Designing a minibinder for archaeal ribosomal protein eL14

The surface this binder covers is a patch of strands and loops, rich in arginine and lysine, with some hydrophobic side chains among the charges. It belongs to eL14, a protein of the large ribosomal subunit in Archaea. The binder is a helical miniprotein of 80 residues.

Target sequence: MMAMEIGRVCTKLLGREADKNCVIVDIVNKNFVVVSGPKEITGVKRRRCNIKHLEPWDVKVNVEKGASDETLKQAIQKAKVEGYS

Starting binder sequence: DELERRLEDAEIDLDDVLFEAVRLGPRGQARRFAALVRRARAVLDRHRLTAAEFAAFYLEGASGRDRRLARRILRAVERQ

The two are predicted to dock like this:
């Protein structure tokens, strides 16, 4: 389903990056994750984000915890995520 | 650069204030506006930022549904 987990595609709801898409790449605690667009793809910089400020998609990409932005970019392309950028 | 980091960290904290404000709805926002402003001021003070420099940073890129509320709160902080 749409659990907040590594690889989950999301849209940011608030802030300067609002309405931009990203992928969860790490879990910090029950309230915070690390996301990345990566910046070169969607404009979302790799940084902490409150999970309440994310709208999850019903799509995951196949990445492991801490995946680099280059690895993430390749995983997003491979998954052919429709409408991501 | 250190200023960029402070702005980005403050953004995370201010987003929490705005998220709670949205949940209050318009009447709750009006009723609790002073408290929201105080919380926003506390965020800015913690990060040693002025309301003006944070607003320039924050509202430049903001396109979310609550941009107008953020502007109102930050303007009120600035007027203090």
């Amino acid at each position: 389903m749409m659990a907040m987990e590594i690889g989950r595609v999301c849209t940011k709801l608030l802030g300067r990056e609002a309405d931009k898409n990203c992928v969860i790449v790490d879990i910090v605690n029950k309230n915070f994750v690390v996301v990345s667009g990566p910046k070169e793809i969607t404009g979302v910089k790799r940084r902490r984000c409150n999970i309440k400020h994310l709208e999850p998609w019903d799509v995951k990409v196949n990445v492991e915890k801490g995946a680099s932005d280059e690895t993430l970019k390749q995983a997003i392309q491979k998954a052919k995520v429709e409408g991501y950028s | 650069d250190e200023l960029e980091r402070r702005l980005e960290d403050a953004e995370i904290d201010l987003d929490d204030v705005l998220f709670e404000a949205v949940r209050l709805g318009p009447r709750g926002q009006a009723r609790r506006f002073a408290a929201l402003v105080r919380r926003a001021r506390a965020v800015l003070d913690r990060h040693r930022l002025t309301a003006a420099e944070f607003a320039a940073f924050y509202l430049e890129g903001a396109s979310g549904r609550d941009r107008r509320l953020a502007r109102r709160i930050l303007r009120a902080v600035e007027r203090q």

At the start, the binder's first helix supplies most of the interface. Its E8 and E11 form salt bridges with target K45 and R47, respectively, while I12, D15, D16 and F19 continue along the patch. From helix 3, binder F57 and Y58 rest against the target loop containing G15 and R16.

All structures and binding outcomes here come from computational prediction, not from measurement. Each step mutates the binder and is compared with the working design, the best one so far.

1. What do D9E and Y58L do together? Prediction: the variant is expected to bind far more weakly. Beforehand, D9 in helix 1 only grazes target R48, and Y58 in helix 3 lies against target G15. The variant cannot be placed reliably on the target, so its contacts offer no explanation, and either mutation could be responsible. Both are dropped.

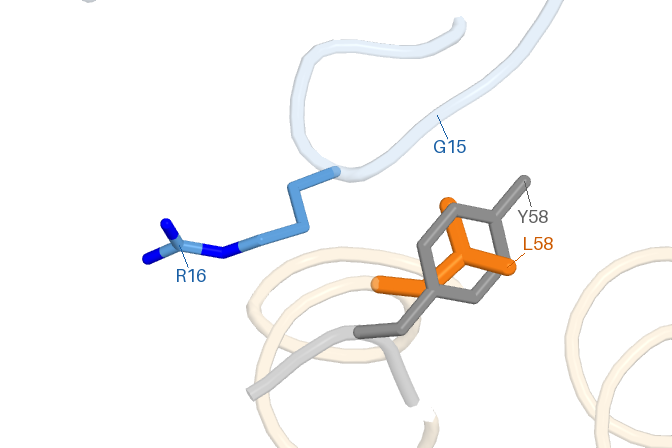
Y58L near target G15 and R16, with the variant laid onto the earlier pose, the old side chain in gray, the new one in orange and target residues in blue. Each close-up shows one of several predicted models, with close polar atoms joined by dashes; the description keeps to bonds found in a majority of the models.

2. How does the binder fare with E11D and A62Q? Prediction: the modelled interaction gets weaker. E11 pairs with target R47, leans on target R16 and hydrogen bonds to its backbone, while the binder's loop residue A62 brushes target G15 and R16. The new arrangement is uncertain, but a shorter aspartate may struggle to reach the same partners. The starting design stays.

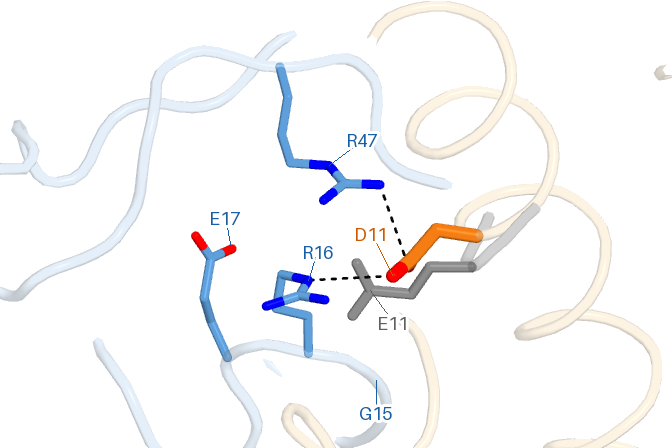
E11D beside target G15, R16, E17 and R47.

3. What follows from D16N and S63V? Prediction: the pair is expected to hurt. D16 in helix 1 hydrogen bonds to target N50, and S63, in a binder loop, skims target A18. Asparagine keeps aspartate's shape without its charge, which may matter here, although no dependable bound structure emerges to show it. Neither mutation is kept.

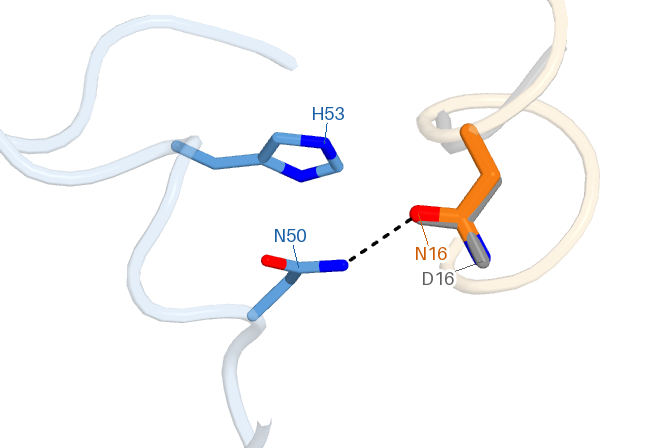
D16N with target N50 and H53.

4. What does D9E do alone? Prediction: this binder is predicted to bind much more tightly. Where aspartate hardly reaches target R48, glutamate forms a salt bridge, probably because its extra methylene brings the charge within range. This also points to Y58L as the problem in step 1. D9E enters the working design.

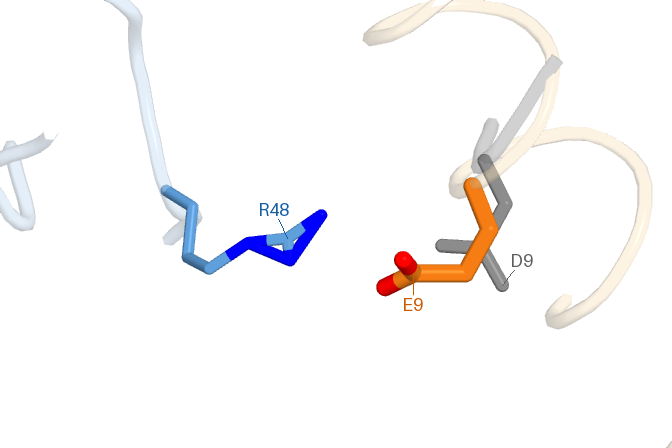
D9E next to target R48.

5. What happens with I12T and D66G? Prediction: a large predicted loss. Like isoleucine, T12 in helix 1 nestles against target F32 and R48, and it adds hydrogen bonds to target R47 and the R48 backbone. Binder D13 also gains a salt bridge to target R48. In helix 4, however, glycine gives up D66's contact with target L14 and may loosen the helix, possibly outweighing those additions. The pair is set aside.

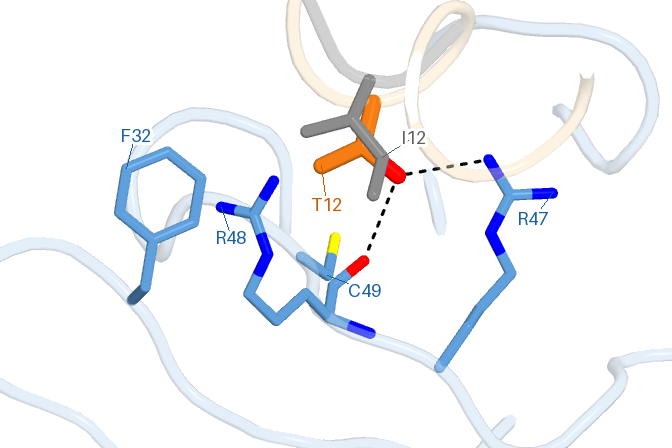
I12T among target F32, R47, R48 and C49.

6. How about D15E with Y58L? Prediction: the modelled interaction gets much weaker. In the working design, D15 in helix 1 lightly touches target L14, G15 and H53, and Y58 rests on target G15 and R16. The variant's position is unresolved. Losing the aromatic ring is a plausible cause, as in step 1, though D15E may contribute. Both are discarded.

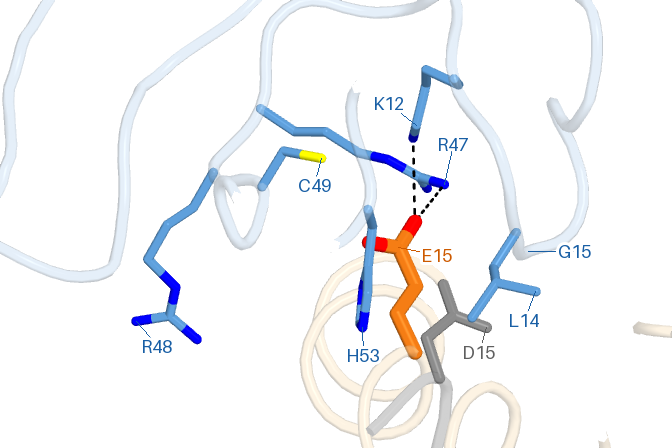
D15E with nearby target residues, including L14, G15, R47 and H53.

7. What is the effect of E11K? Prediction: it is predicted to diminish binding sharply. The glutamate that pairs with target R47 and lies along target R16 becomes positively charged. No trustworthy complex results, but repulsion from those arginines is a natural inference. The working design keeps E11.

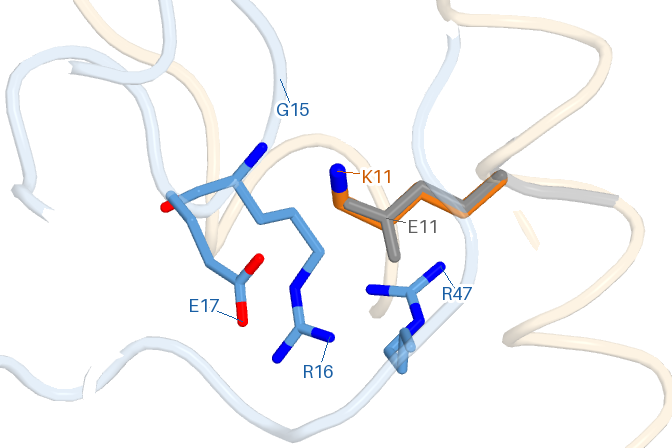
E11K overlaid on the earlier pose, near target G15, R16, E17 and R47.

8. Where do E9Q and D16T lead? Prediction: they are expected to hurt badly. E9 makes the salt bridge to target R48, and D16 now hydrogen bonds to target N50 and H53. The replacements' contacts are uncertain, but both are neutral, which probably makes helix 1 a poorer match for this positive surface. Neither is adopted.

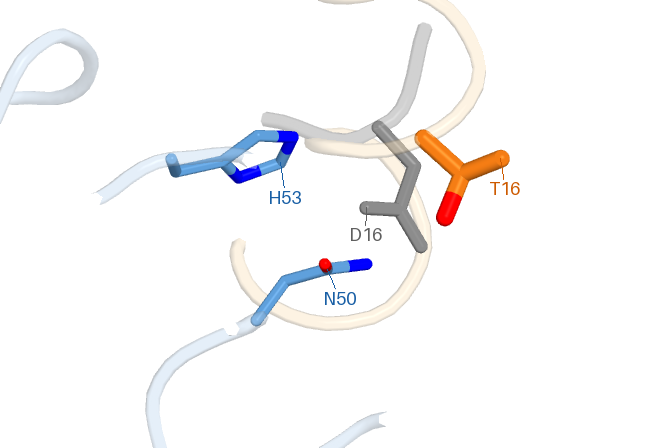
D16T alongside target N50 and H53.

9. What comes of E8S and E11Y? Prediction: the variant is predicted to bind far more weakly. These mutations remove the acids that pair with target K45 and R47, substituting a short serine and a bulky tyrosine. Without a reliable placement, lost charge cannot be told apart from poor fit. The working design is unchanged.

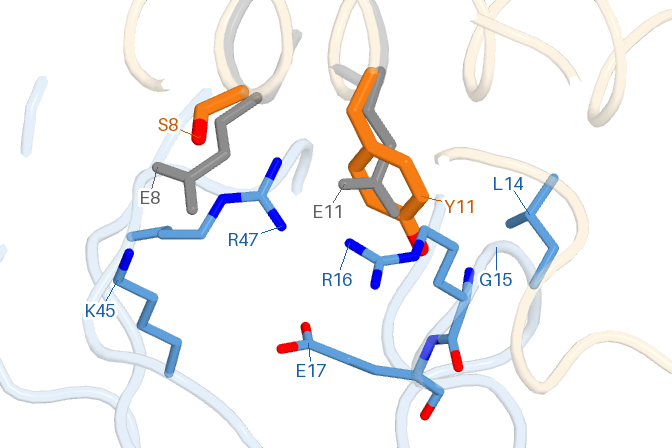
E11Y and E8S superimposed on the earlier pose, with target residues including R16, K45 and R47.

10. How do E4H and F19Y play out? Prediction: a predicted loss. Near the start of helix 1, E4's salt bridge to target K45 gives way to glancing histidine contacts with target R16 and K45. Y19 sits against target L14, K52 and H53 just as phenylalanine does, while binder Y58 slips off target R16. The missing salt bridge is a plausible cause, though not an isolated one. Both mutations are left behind.

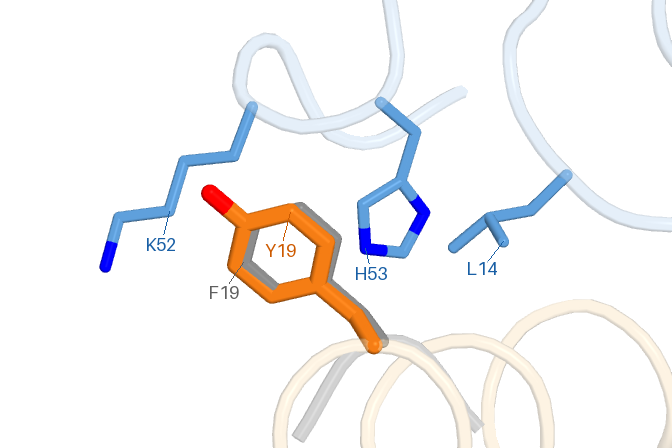
F19Y beside target L14, K52 and H53.

11. What if I12T is paired with E8Q? Prediction: the combination is expected to help. T12 again keeps the packing against target F32 and R48 and adds hydrogen bonds to target R47 and the R48 backbone. Its methyl and hydroxyl seem suited to this partly polar spot. Q8 loses the salt bridge to target K45 and a backbone hydrogen bond to target R47. Binder E11 picks up K45 and settles against R47, although it also nears the like-charged target E17. The contrast with step 5 casts suspicion on D66G. E8Q and I12T both join the working design.

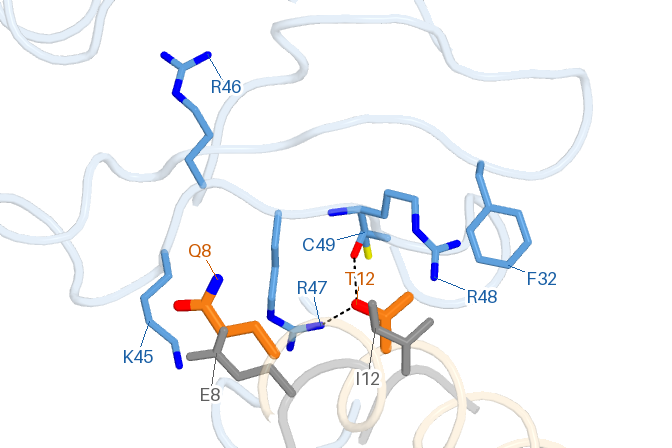
I12T and E8Q with target F32 and K45 through C49.

12. What does exchanging the helix 3 aromatics, F57Y and Y58F, do? Prediction: the modelled interaction gets stronger. Y57 retains its packing and backbone hydrogen bond with target R16, and adds hydrogen bonds to target R16 and K45. F58 covers target G15 as well as R16, while binder L18 loses touch with target L14. The new hydroxyl at 57 may explain the gain, but the mutations are only tested together. Both are carried forward.

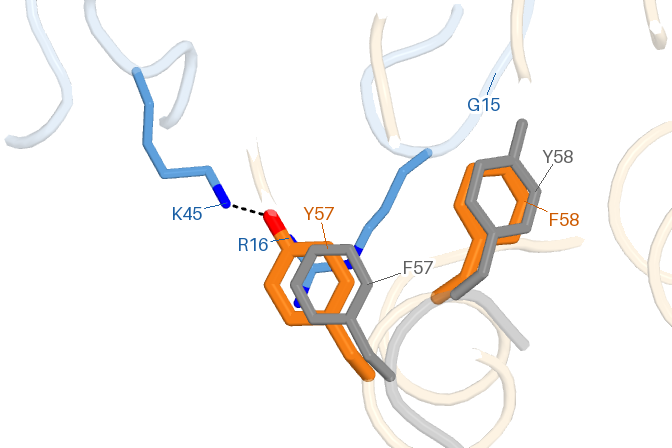
F57Y and Y58F near target G15, R16 and K45.

13. How does the design respond to D16T and F19A? Prediction: the pair is predicted to diminish binding greatly. D16 hydrogen bonds to target N50 and H53, and one turn along, F19 lies across target L14, K52 and H53. The variant finds no convincing fit. Alanine is probably too small to replace the ring, and the lost acid may add to the cost. Both are rejected.

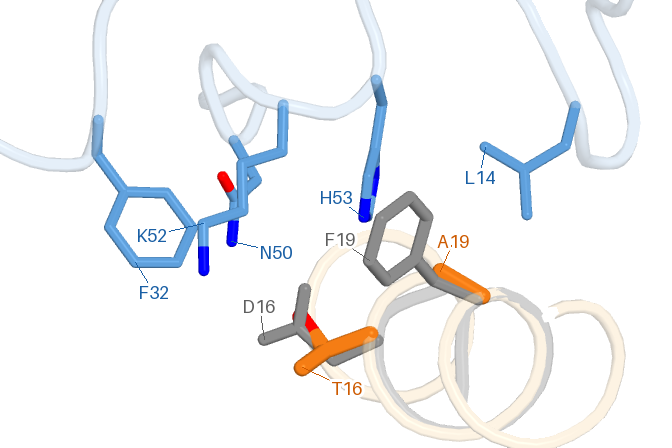
F19A and D16T laid onto the earlier pose, with target L14, F32, N50, K52 and H53.

14. What about E11D with T12E? Prediction: a large predicted loss. E11 now bridges target K45 and R47, while T12 sits against target F32 and hydrogen bonds along the neighboring strand. The new contacts are unclear, but added negative charge is evidently not enough, suggesting that reach and shape also matter. E11 and T12 stay.

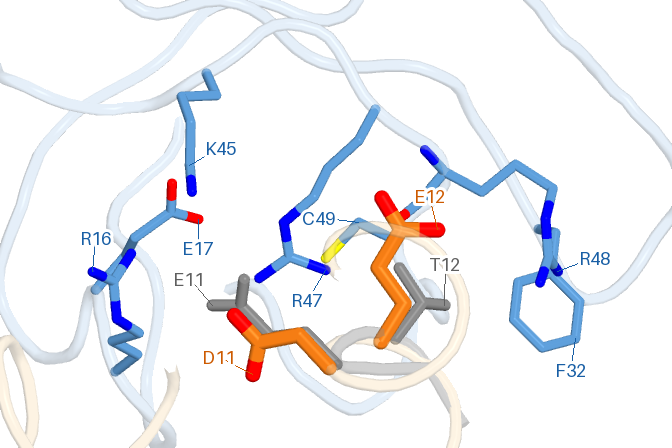
T12E and E11D on the earlier pose, with target residues including F32, K45, R47 and R48.

15. What does D16S do by itself? Prediction: the modelled interaction gets far weaker. Serine can form hydrogen bonds, but it may lack the reach and charge that let aspartate engage target N50 and H53. Although the variant's pose is too doubtful to confirm this, the loss belongs to this position alone. D16 is retained.

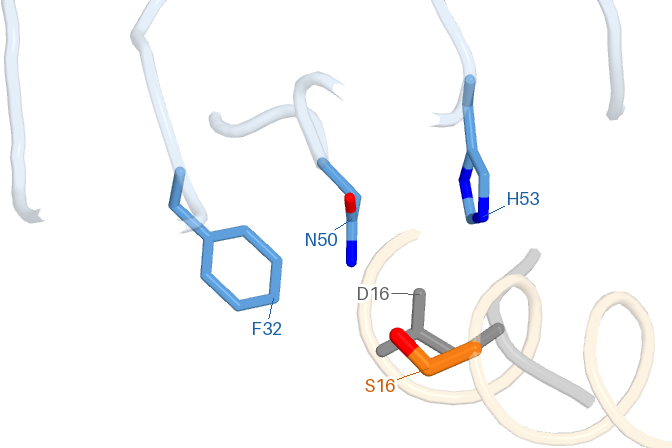
D16S near target F32, N50 and H53.

16. What results from E9T and D16K? Prediction: they are expected to hurt severely. Threonine cannot reproduce E9's salt bridge to target R48, and lysine reverses the charge facing target N50 and H53. No clear binding mode emerges, and both changes plausibly contribute. Neither is kept.

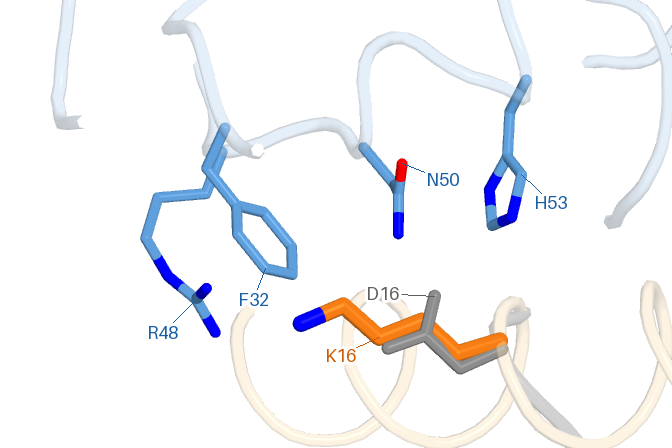
D16K overlaid on the earlier pose, with target F32, R48, N50 and H53.

17. How does G61F affect the design? Prediction: it is predicted to bind much more weakly. G61 in helix 3 only brushes target R16, and the variant has no dependable placement, so the contacts do not explain the result. A large ring might crowd the target loop or disturb the binder's own backbone. Glycine stays.

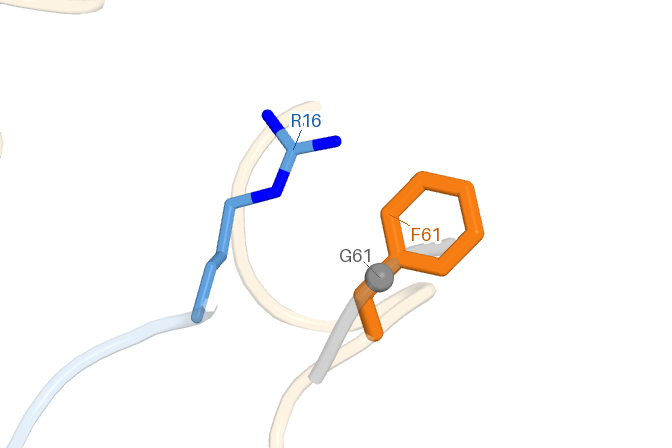
G61F next to target R16.

18. What happens with Q8E and E11M? Prediction: a steep predicted loss. Restoring E8 turns a faint contact back into a salt bridge with target K45. M11 lies against target R16, E17 and R47 but cannot make E11's salt bridges, and binder Y57 loses its hydrogen bond to target K45. Packing at position 11 thus seems a poor substitute for charge. The pair is dropped.

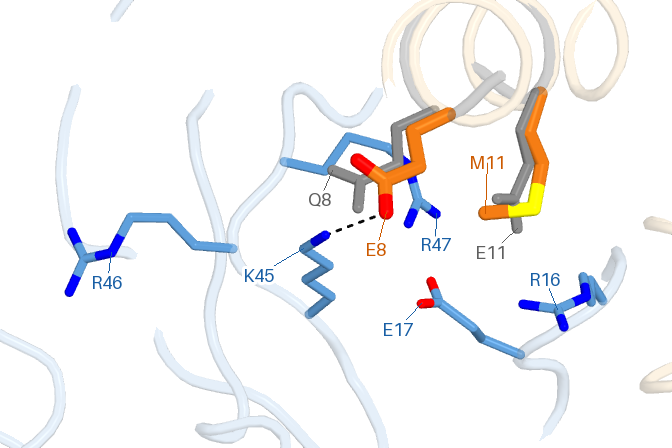
E11M and Q8E among target R16, E17, K45, R46 and R47.

19. What do F19T and G61N bring? Prediction: the modelled interaction gets much weaker. Threonine offers less surface than F19 to target L14, K52 and H53, and asparagine adds a side chain where G61 approaches target R16. The bound arrangement is uncertain, and either change could be responsible. The working design stands.

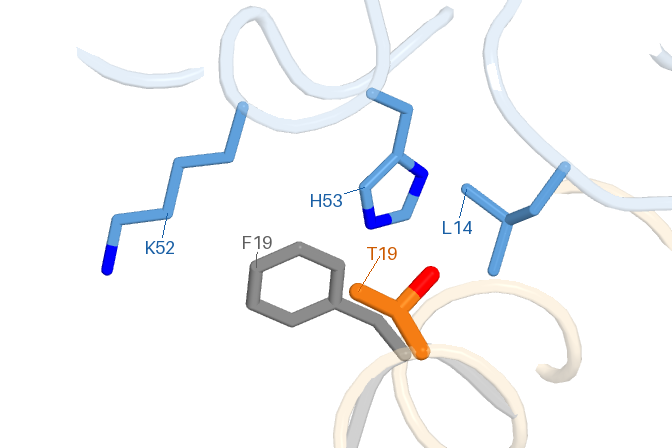
F19T superimposed on the earlier pose, beside target L14, K52 and H53.

The best design overall carries E8Q, D9E, I12T, F57Y and Y58F. It is predicted to bind far more tightly than the starting binder, and its interface is modelled with confidence.

Final binder sequence: DELERRLQEAETDLDDVLFEAVRLGPRGQARRFAALVRRARAVLDRHRLTAAEFAAYFLEGASGRDRRLARRILRAVERQ

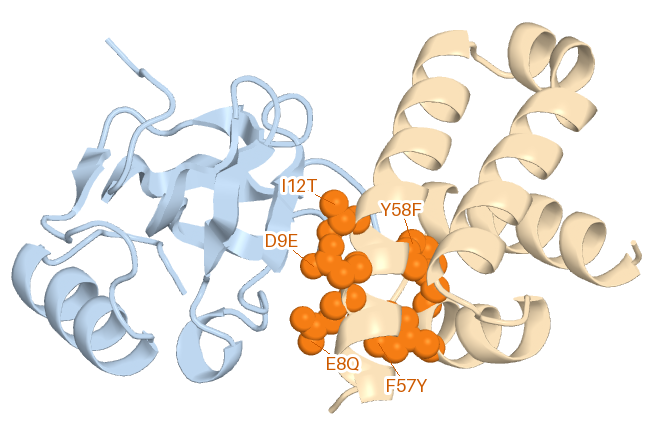
The whole final complex, with the target in pale blue, the binder in pale orange and side chains that differ from the start as orange spheres.

For this target, the predictions favor an acidic first helix with side chains of the appropriate reach. The clearest cases are glutamate at binder position 9 for target R48, glutamate at 11 for target K45 and R47, and aspartate at 16 for target N50 and H53. Binder E4, D13 and D15 add salt bridges to target K45, R48 and R47, respectively.

Around those charges, the favored binder has threonine at 12 to combine packing with hydrogen bonds, and phenylalanine at 19 to cover target L14, K52 and H53. Binder Y57 and F58 hold aromatic rings against the target's G15 and R16 loop, with binder D66 beside target L14 and G15. These preferences come from paired mutations, so each is less certain.

The predictions argue against a positive charge at binder position 11, serine at 16 and a bulky ring at 61. More tentatively, they disfavor any other replacement tried for E11 or D16, small side chains at 19, leucine at 58 and glycine at 66.